# Mutating a nanobody against Moraxella ovis HcpC

The starting design was a 125-residue nanobody (VHH) set against a largely helical surface of beta-lactamase HcpC from Moraxella ovis, possibly just one domain of that protein. All structures and binding outcomes here were computed, and none has experimental support.

Target: MYYGGHGVRQDYAQATAWYRKAAEPGHADTQFNLGNMYNNGRGVRQDYAQAMAWYKKAYAQGHAKAAYNIGVFHYNGEGVRQNKSTAKEWFGKTCELGNQDGCDEYRKLNQQGY

Starting nanobody: QVQLVESGGGSVQAGGSLRLSCVASGDISSIRYMGWFRQAPGKEREGVAALNTDNGKTYYADSVKGRFTVSLDNAKNTVYLQMNSLKPEDTALYYCAADRLLSNNVLDPDEYSYWGQGTQVTVSA

Numbering runs sequentially along each chain, without an antibody scheme, and all mutations belong to the binder.

CDR3 supplied most of the interface. Its Leu101 rested against target Asn39, Asn69, Val72 and Phe73, and its Leu102 against target Lys65, Tyr68 and Asp101. Further along, binder Asn104 hydrogen-bonded to target Asn33, and binder Asp110 paired with target Arg42. From CDR1 and CDR2, Arg32 and Asp54 formed salt bridges with target Glu105 and Lys108, respectively. This design was the first baseline, meaning the best design so far, from which each new one was made.

## Leu101Gln and Asn104Trp

With Leu101Gln and Asn104Trp, predicted binding suffered greatly. No reliable pose emerged, so the new contacts were unknown. Glutamine put a polar group where leucine had met target Val72 and Phe73, and tryptophan replaced a small hydrogen-bonding side chain with a bulky ring. Either could have been responsible.

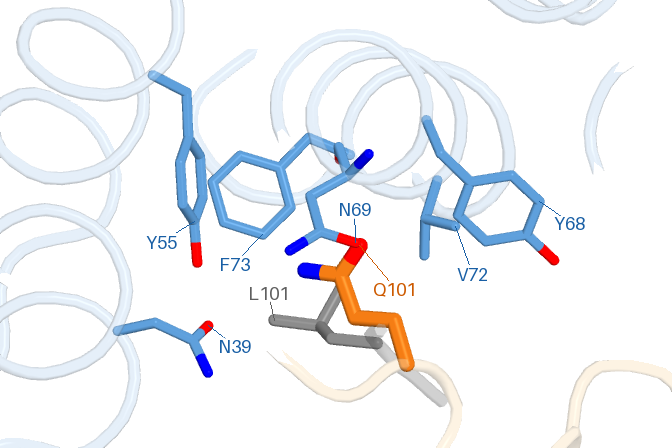
Leu101Gln laid onto the earlier pose near target Asn39, Val72 and Phe73, with the old side chain gray, the new one orange and target residues blue. These views use one predicted model apiece and draw its polar contacts as dashes; a bond that most other predictions lack is treated as absent in the text.

## Asp54Asn and Leu101Ile

With Asp54Asn and Leu101Ile applied, modelled binding was roughly maintained. Binder Asp54 had sat near the like charges of target Asp101, Asp104 and Glu105, whereas neutral asparagine hydrogen-bonded to target Glu105 and Lys108. Isoleucine reached target Asn36 but let go of Val72 and Phe73. A gain and a loss may have cancelled, and the baseline stayed.

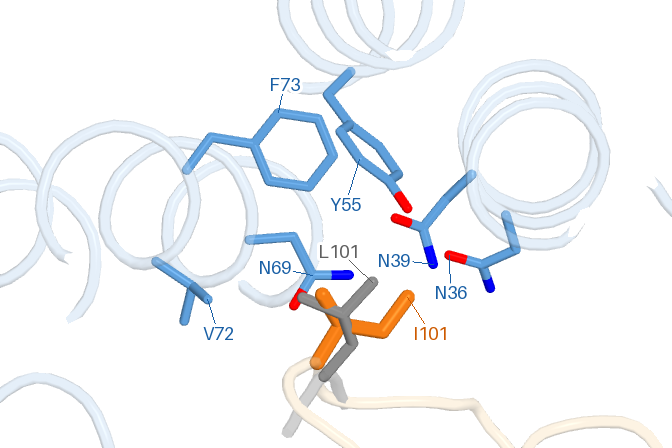
Leu101Ile with target Asn36, Asn39, Asn69, Val72 and Phe73.

## Asn104Val and Tyr112His

The Asn104Val and Tyr112His variant lost predicted strength against the baseline and could not be placed with confidence. Valine's side chain could not reproduce asparagine's hydrogen bond to target Asn33. Binder Tyr112 had made no lasting contact, although it might have supported the loop.

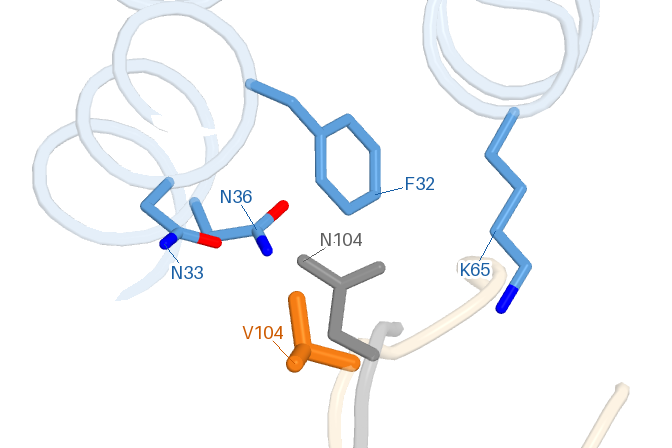
Asn104Val near target Phe32, Asn33 and Lys65.

## Ser29Asp and Ser30Asn

The Ser29Asp and Ser30Asn variant showed better predicted binding and became the baseline. These CDR1 serines had only grazed target Tyr75 and Asn76. Afterwards, binder Asp29 had no stable contact and Asn30 merely brushed the same target residues, while binder Asp110 lost its hold on target Tyr12. The contacts did not explain the gain.

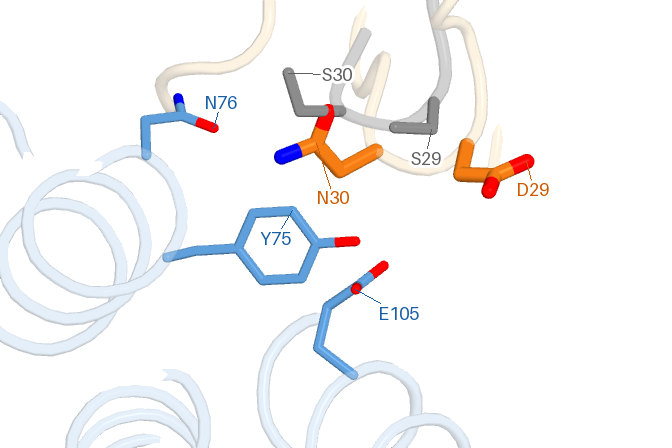
Ser29Asp and Ser30Asn with target Tyr75, Asn76 and Glu105.

## Ser103Ile and Asp108Glu

For Ser103Ile with Asp108Glu, computed binding fell sharply. The pose shifted, although binder position 103 kept its backbone hydrogen bond to target Lys65. Binder Asp108 had formed a salt bridge with target Arg42 in the baseline, and the longer glutamate did not. Keeping a charge did not guarantee keeping its partner.

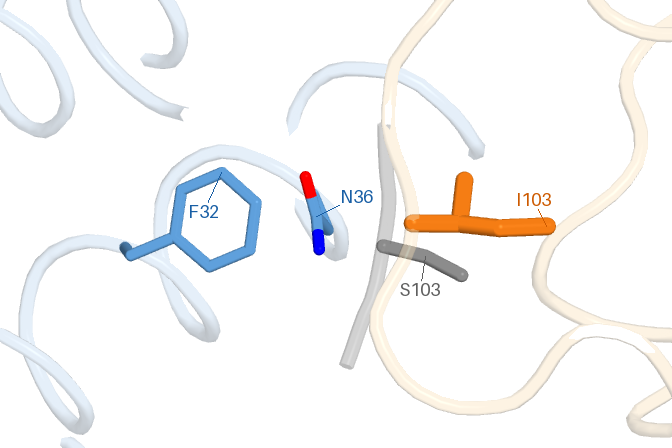
Ser103Ile beside target Phe32 and Asn36.

## Leu102Lys and Pro109Gln

With Leu102Lys and Pro109Gln applied, expected binding was greatly reduced. The nanobody took a different pose, with lysine pairing with target Glu78 and touching Asn76, away from leucine's site at target Lys65 and Tyr68. Binder position 109 had no steady partner in either design. The new salt bridge apparently could not compensate for the lost arrangement.

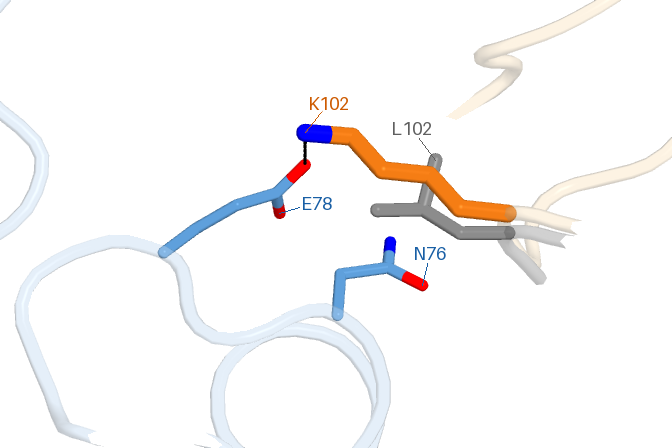
Leu102Lys with target Asn76 and Glu78, the old binder laid onto the new pose.

## Leu102Tyr and Glu111Ser

The interaction made by the Leu102Tyr and Glu111Ser variant was predicted to be far weaker than the baseline's. Tyrosine still lay against target Lys65 and Tyr68 and added hydrogen bonds to target Asn99 and Asp101. Binder position 111 remained marginal. However, binder Arg32 lost its salt bridge to target Glu105, so the local gain may have carried a cost elsewhere.

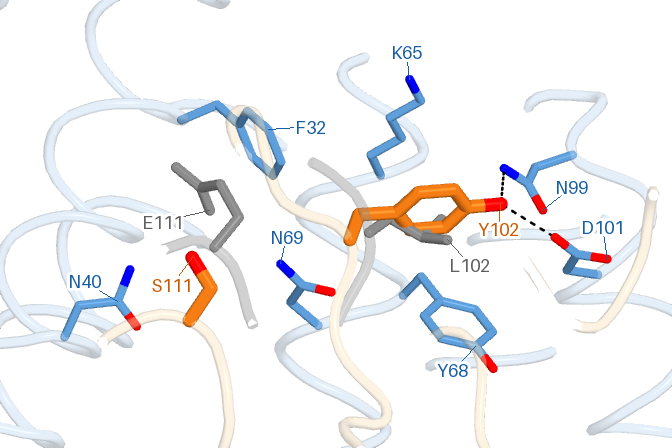
Leu102Tyr and Glu111Ser with target Asn40, Lys65, Tyr68, Asn99 and Asp101.

## Asn52Tyr and Ser103Ile

The Asn52Tyr and Ser103Ile variant showed much poorer predicted binding and yielded no trustworthy pose. Binder Asn52, in CDR2, had hydrogen-bonded to target Asp101, a geometry that the longer tyrosine might not match. Ile103 had now appeared in two heavy losses, though never alone.

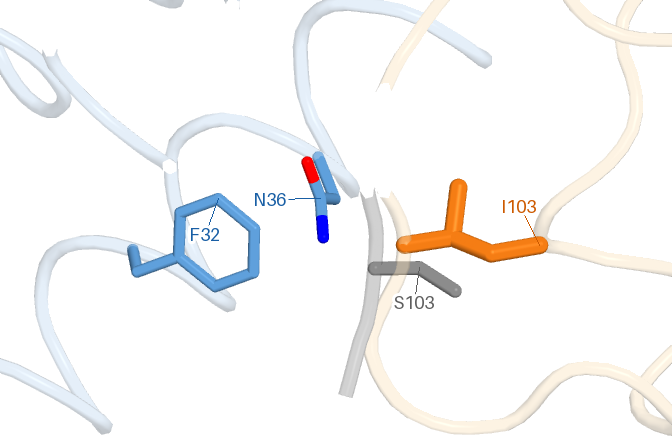
Ser103Ile near target Phe32 and Asn36.

## Asp29Ser and Asn52Arg

With Asp29Ser and Asn52Arg, modelled binding suffered badly. Arginine turned the hydrogen bond with target Asp101 into a salt bridge, while the restored binder Ser29 made no firm contact. The contacts offered little explanation, since the new charge pair looked favorable. Arginine's length or the reversal in CDR1 might have mattered more.

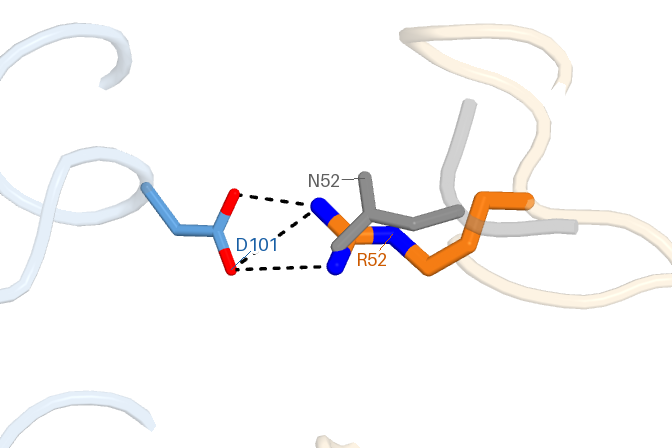
Asn52Arg with target Asp101.

## Pro109Tyr and Asp110Trp

With Pro109Tyr and Asp110Trp applied, predicted binding was enhanced, and this design became the baseline. Tryptophan kept aspartate's backbone hydrogen bond to target Asn40 and its contact with Arg42, and also reached target His6. An indole ring offers a broad face to arginine and histidine side chains, which plausibly helped. Binder Tyr109, like the proline before it, had no settled contact.

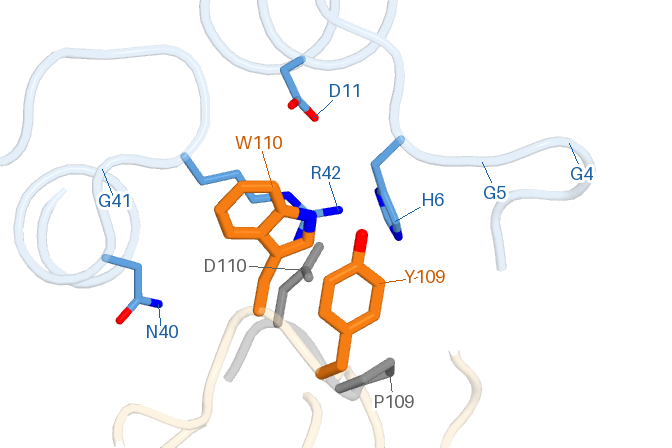
Pro109Tyr and Asp110Trp with target His6, Asn40, Gly41 and Arg42.

## Ser103Pro and Asn104Gln

The Ser103Pro and Asn104Gln variant lost computed strength against the baseline. Proline preserved the backbone bond to target Lys65. Binder Asn104 had by now been hydrogen-bonding to target Asp29, Asn33 and Lys65, but glutamine only leaned on target Asp29 and Phe32. Its extra methylene probably misplaced the amide. Binder Asp108 also lost its salt bridge to target Arg42.

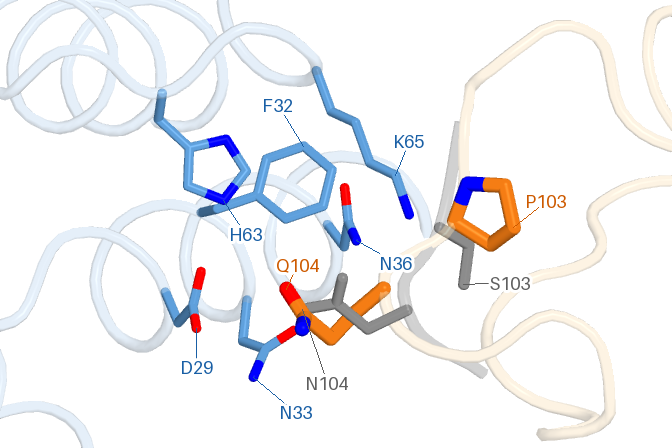
Ser103Pro and Asn104Gln with target Asp29, Phe32, Asn33 and Lys65.

## Asp54Asn and Tyr109Pro

The Asp54Asn and Tyr109Pro variant showed better predicted binding and became the baseline. Binder Asn54 gave up the salt bridge to target Lys108 but hydrogen-bonded to target Asp101 and Asp104, replacing likely repulsion with attraction. That fitted the earlier neutral result if Leu101Ile had offset the benefit. The restored Pro109 made no regular contact, though it may have stiffened CDR3.

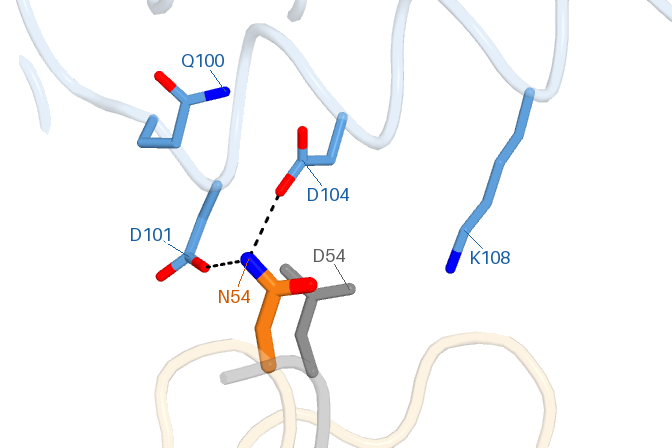
Asp54Asn with target Gln100, Asp101, Asp104 and Lys108.

## Arg100Asn and Leu101Phe

For Arg100Asn with Leu101Phe, expected binding declined. Phenylalanine met the same target residues as leucine: Asn39, Asn69, Val72 and Phe73. Binder Arg100 had been only loosely engaged in this baseline, and asparagine settled against target Val72. No lost contact accounted for the decline, although the ring may have fitted less comfortably.

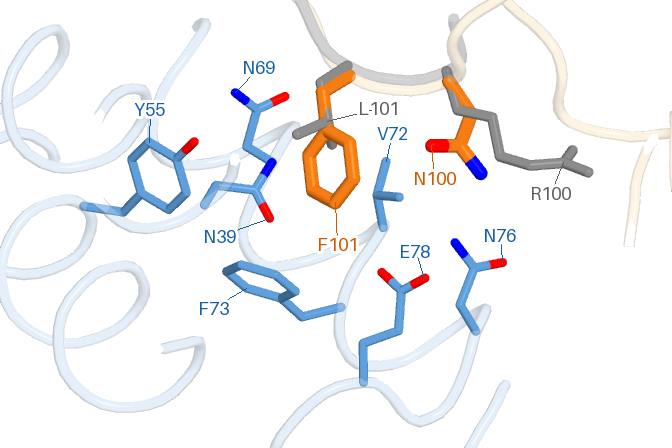
Arg100Asn and Leu101Phe with target Asn39, Asn69, Val72 and Phe73.

## Trp110Asp and Glu111Gln

With Trp110Asp and Glu111Gln applied, modelled binding was sharply reduced. Both binder residues had hydrogen-bonded to target Asn40, and neither replacement held on to the target. The pose moved, and binder Asn104 lost its bonds to target Asp29 and Asn33. This suggested that the far end of CDR3 helped position the rest of the loop.

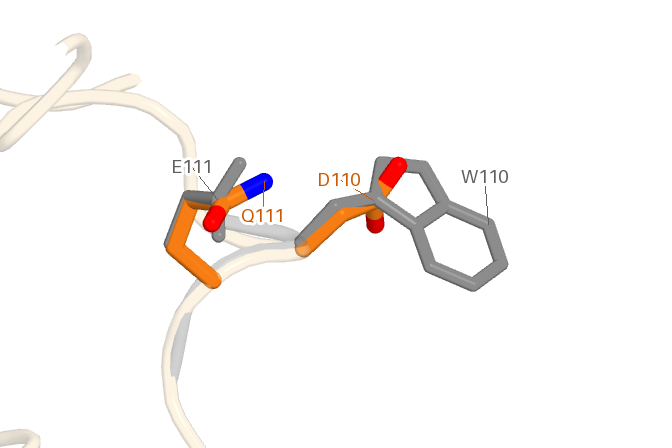
Trp110Asp and Glu111Gln, with the old binder laid onto the new pose and no target residue close enough to draw.

## Asn52Arg and Leu101Tyr

The Asn52Arg and Leu101Tyr variant was predicted to bind far more weakly than the baseline, and its placement was uncertain. Arg52 had already appeared in a large loss. Tyrosine also brought bulk and a hydroxyl to leucine's site by target Val72 and Phe73, so the blame could not be assigned.

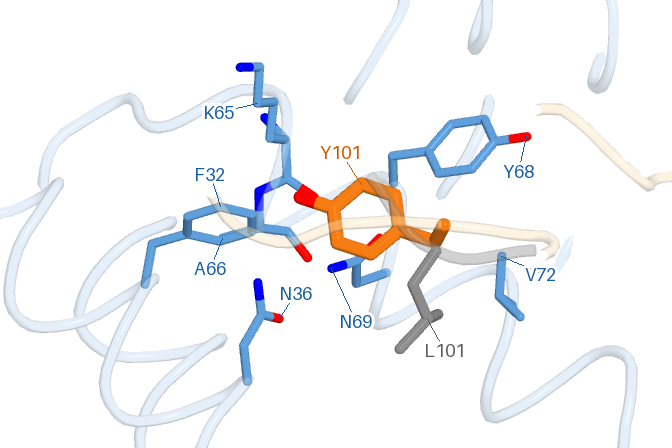
Leu101Tyr laid onto the earlier pose near target Tyr68, Asn69 and Val72.

## Arg32Tyr and Trp110Ala

The Arg32Tyr and Trp110Ala variant showed much poorer computed binding. Binder Arg32 had bonded to target Tyr68 and Glu105. Tyrosine instead engaged target Asp101, which binder Asn52 then no longer held. Alanine kept the contacts with target Asn40 and Arg42 but offered far less surface. Both the lost charge pair and the missing ring were plausible causes.

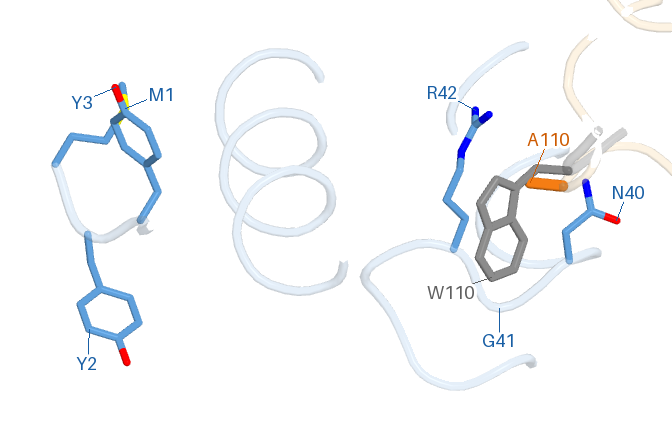
Trp110Ala with target Asn40, Gly41 and Arg42.

## Leu102Phe and Asp108Ile

With Leu102Phe and Asp108Ile, predicted binding dropped steeply. Phenylalanine extended leucine's contacts to target Phe32, Asn99 and Asp101, but isoleucine could not keep the salt bridge to target Arg42. Binder Arg32, Asn52 and Asn54 also lost bonds to the target's acidic patch. As with Tyr102, a larger ring may have disturbed neighboring interactions.

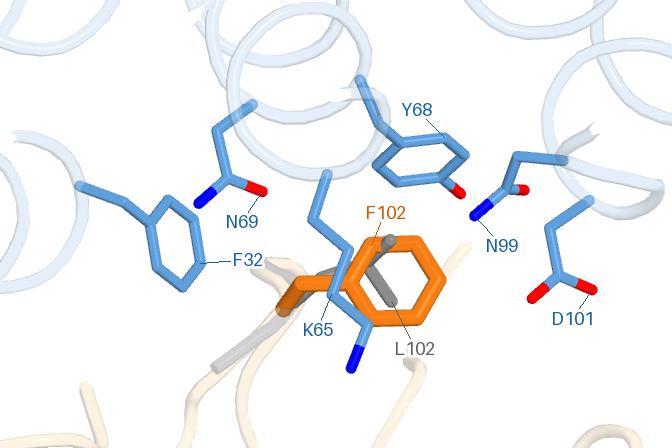
Leu102Phe with target Phe32, Lys65, Tyr68, Asn99 and Asp101.

## Asp29Tyr and Asn104Thr

With Asp29Tyr and Asn104Thr applied, expected binding was about the same, and the baseline stayed. Binder Asp29 had only skimmed target Lys108, whereas tyrosine rested on target Tyr75. Of asparagine's contacts, threonine kept only the hydrogen bond to target Asn33. Either a small polar residue sufficed there, or the new aromatic contact compensated.

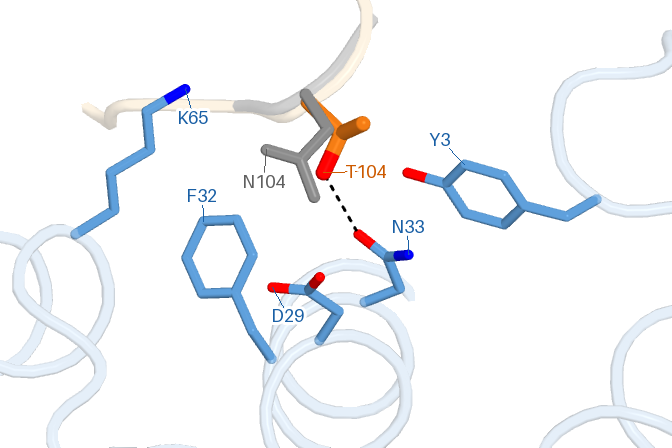
Asn104Thr with target Asp29, Phe32, Asn33 and Lys65.

## The final design

The best design came from the Asp54Asn and Tyr109Pro step and differed from the start by Ser29Asp, Ser30Asn, Asp54Asn and Asp110Trp. Its predicted binding was far better than the start's, and its interface was modelled with confidence.

Final nanobody: QVQLVESGGGSVQAGGSLRLSCVASGDIDNIRYMGWFRQAPGKEREGVAALNTNNGKTYYADSVKGRFTVSLDNAKNTVYLQMNSLKPEDTALYYCAADRLLSNNVLDPWEYSYWGQGTQVTVSA

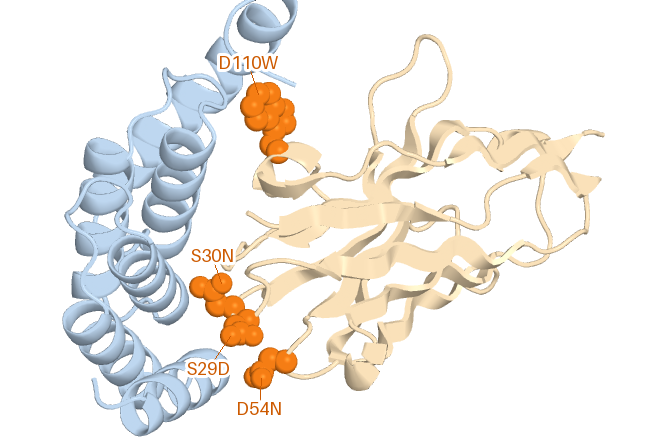
The final complex, with the target pale blue, the binder pale orange and side chains that differ from the start as orange spheres.

## What the predictions favored for this target

Mutations always came in pairs, so these preferences are inferences. At the center, the predictions favored leucine at binder positions 101 and 102, against target Val72 and Phe73 and target Lys65 and Tyr68, respectively. Next to them, they favored serine at 103 and a short polar side chain at 104, bonded to target Asn33.

At the target's acidic patch, they favored neutral amides at binder positions 52 and 54, facing Asp101 and Asp104, with binder Arg32 reaching Glu105. Around target Asn40 and Arg42, they favored binder Asp108, a broad aromatic ring at 110 and Glu111. Binder Asp29 and Asn30 accompanied a gain without a clear structural reason.

The predictions argued against aromatic, lysine or glutamine replacements for the central leucines, long side chains at binder position 52, isoleucine at 103 and probably a negative charge at 54. An added contact was often insufficient when the design disturbed the polar bonds around it.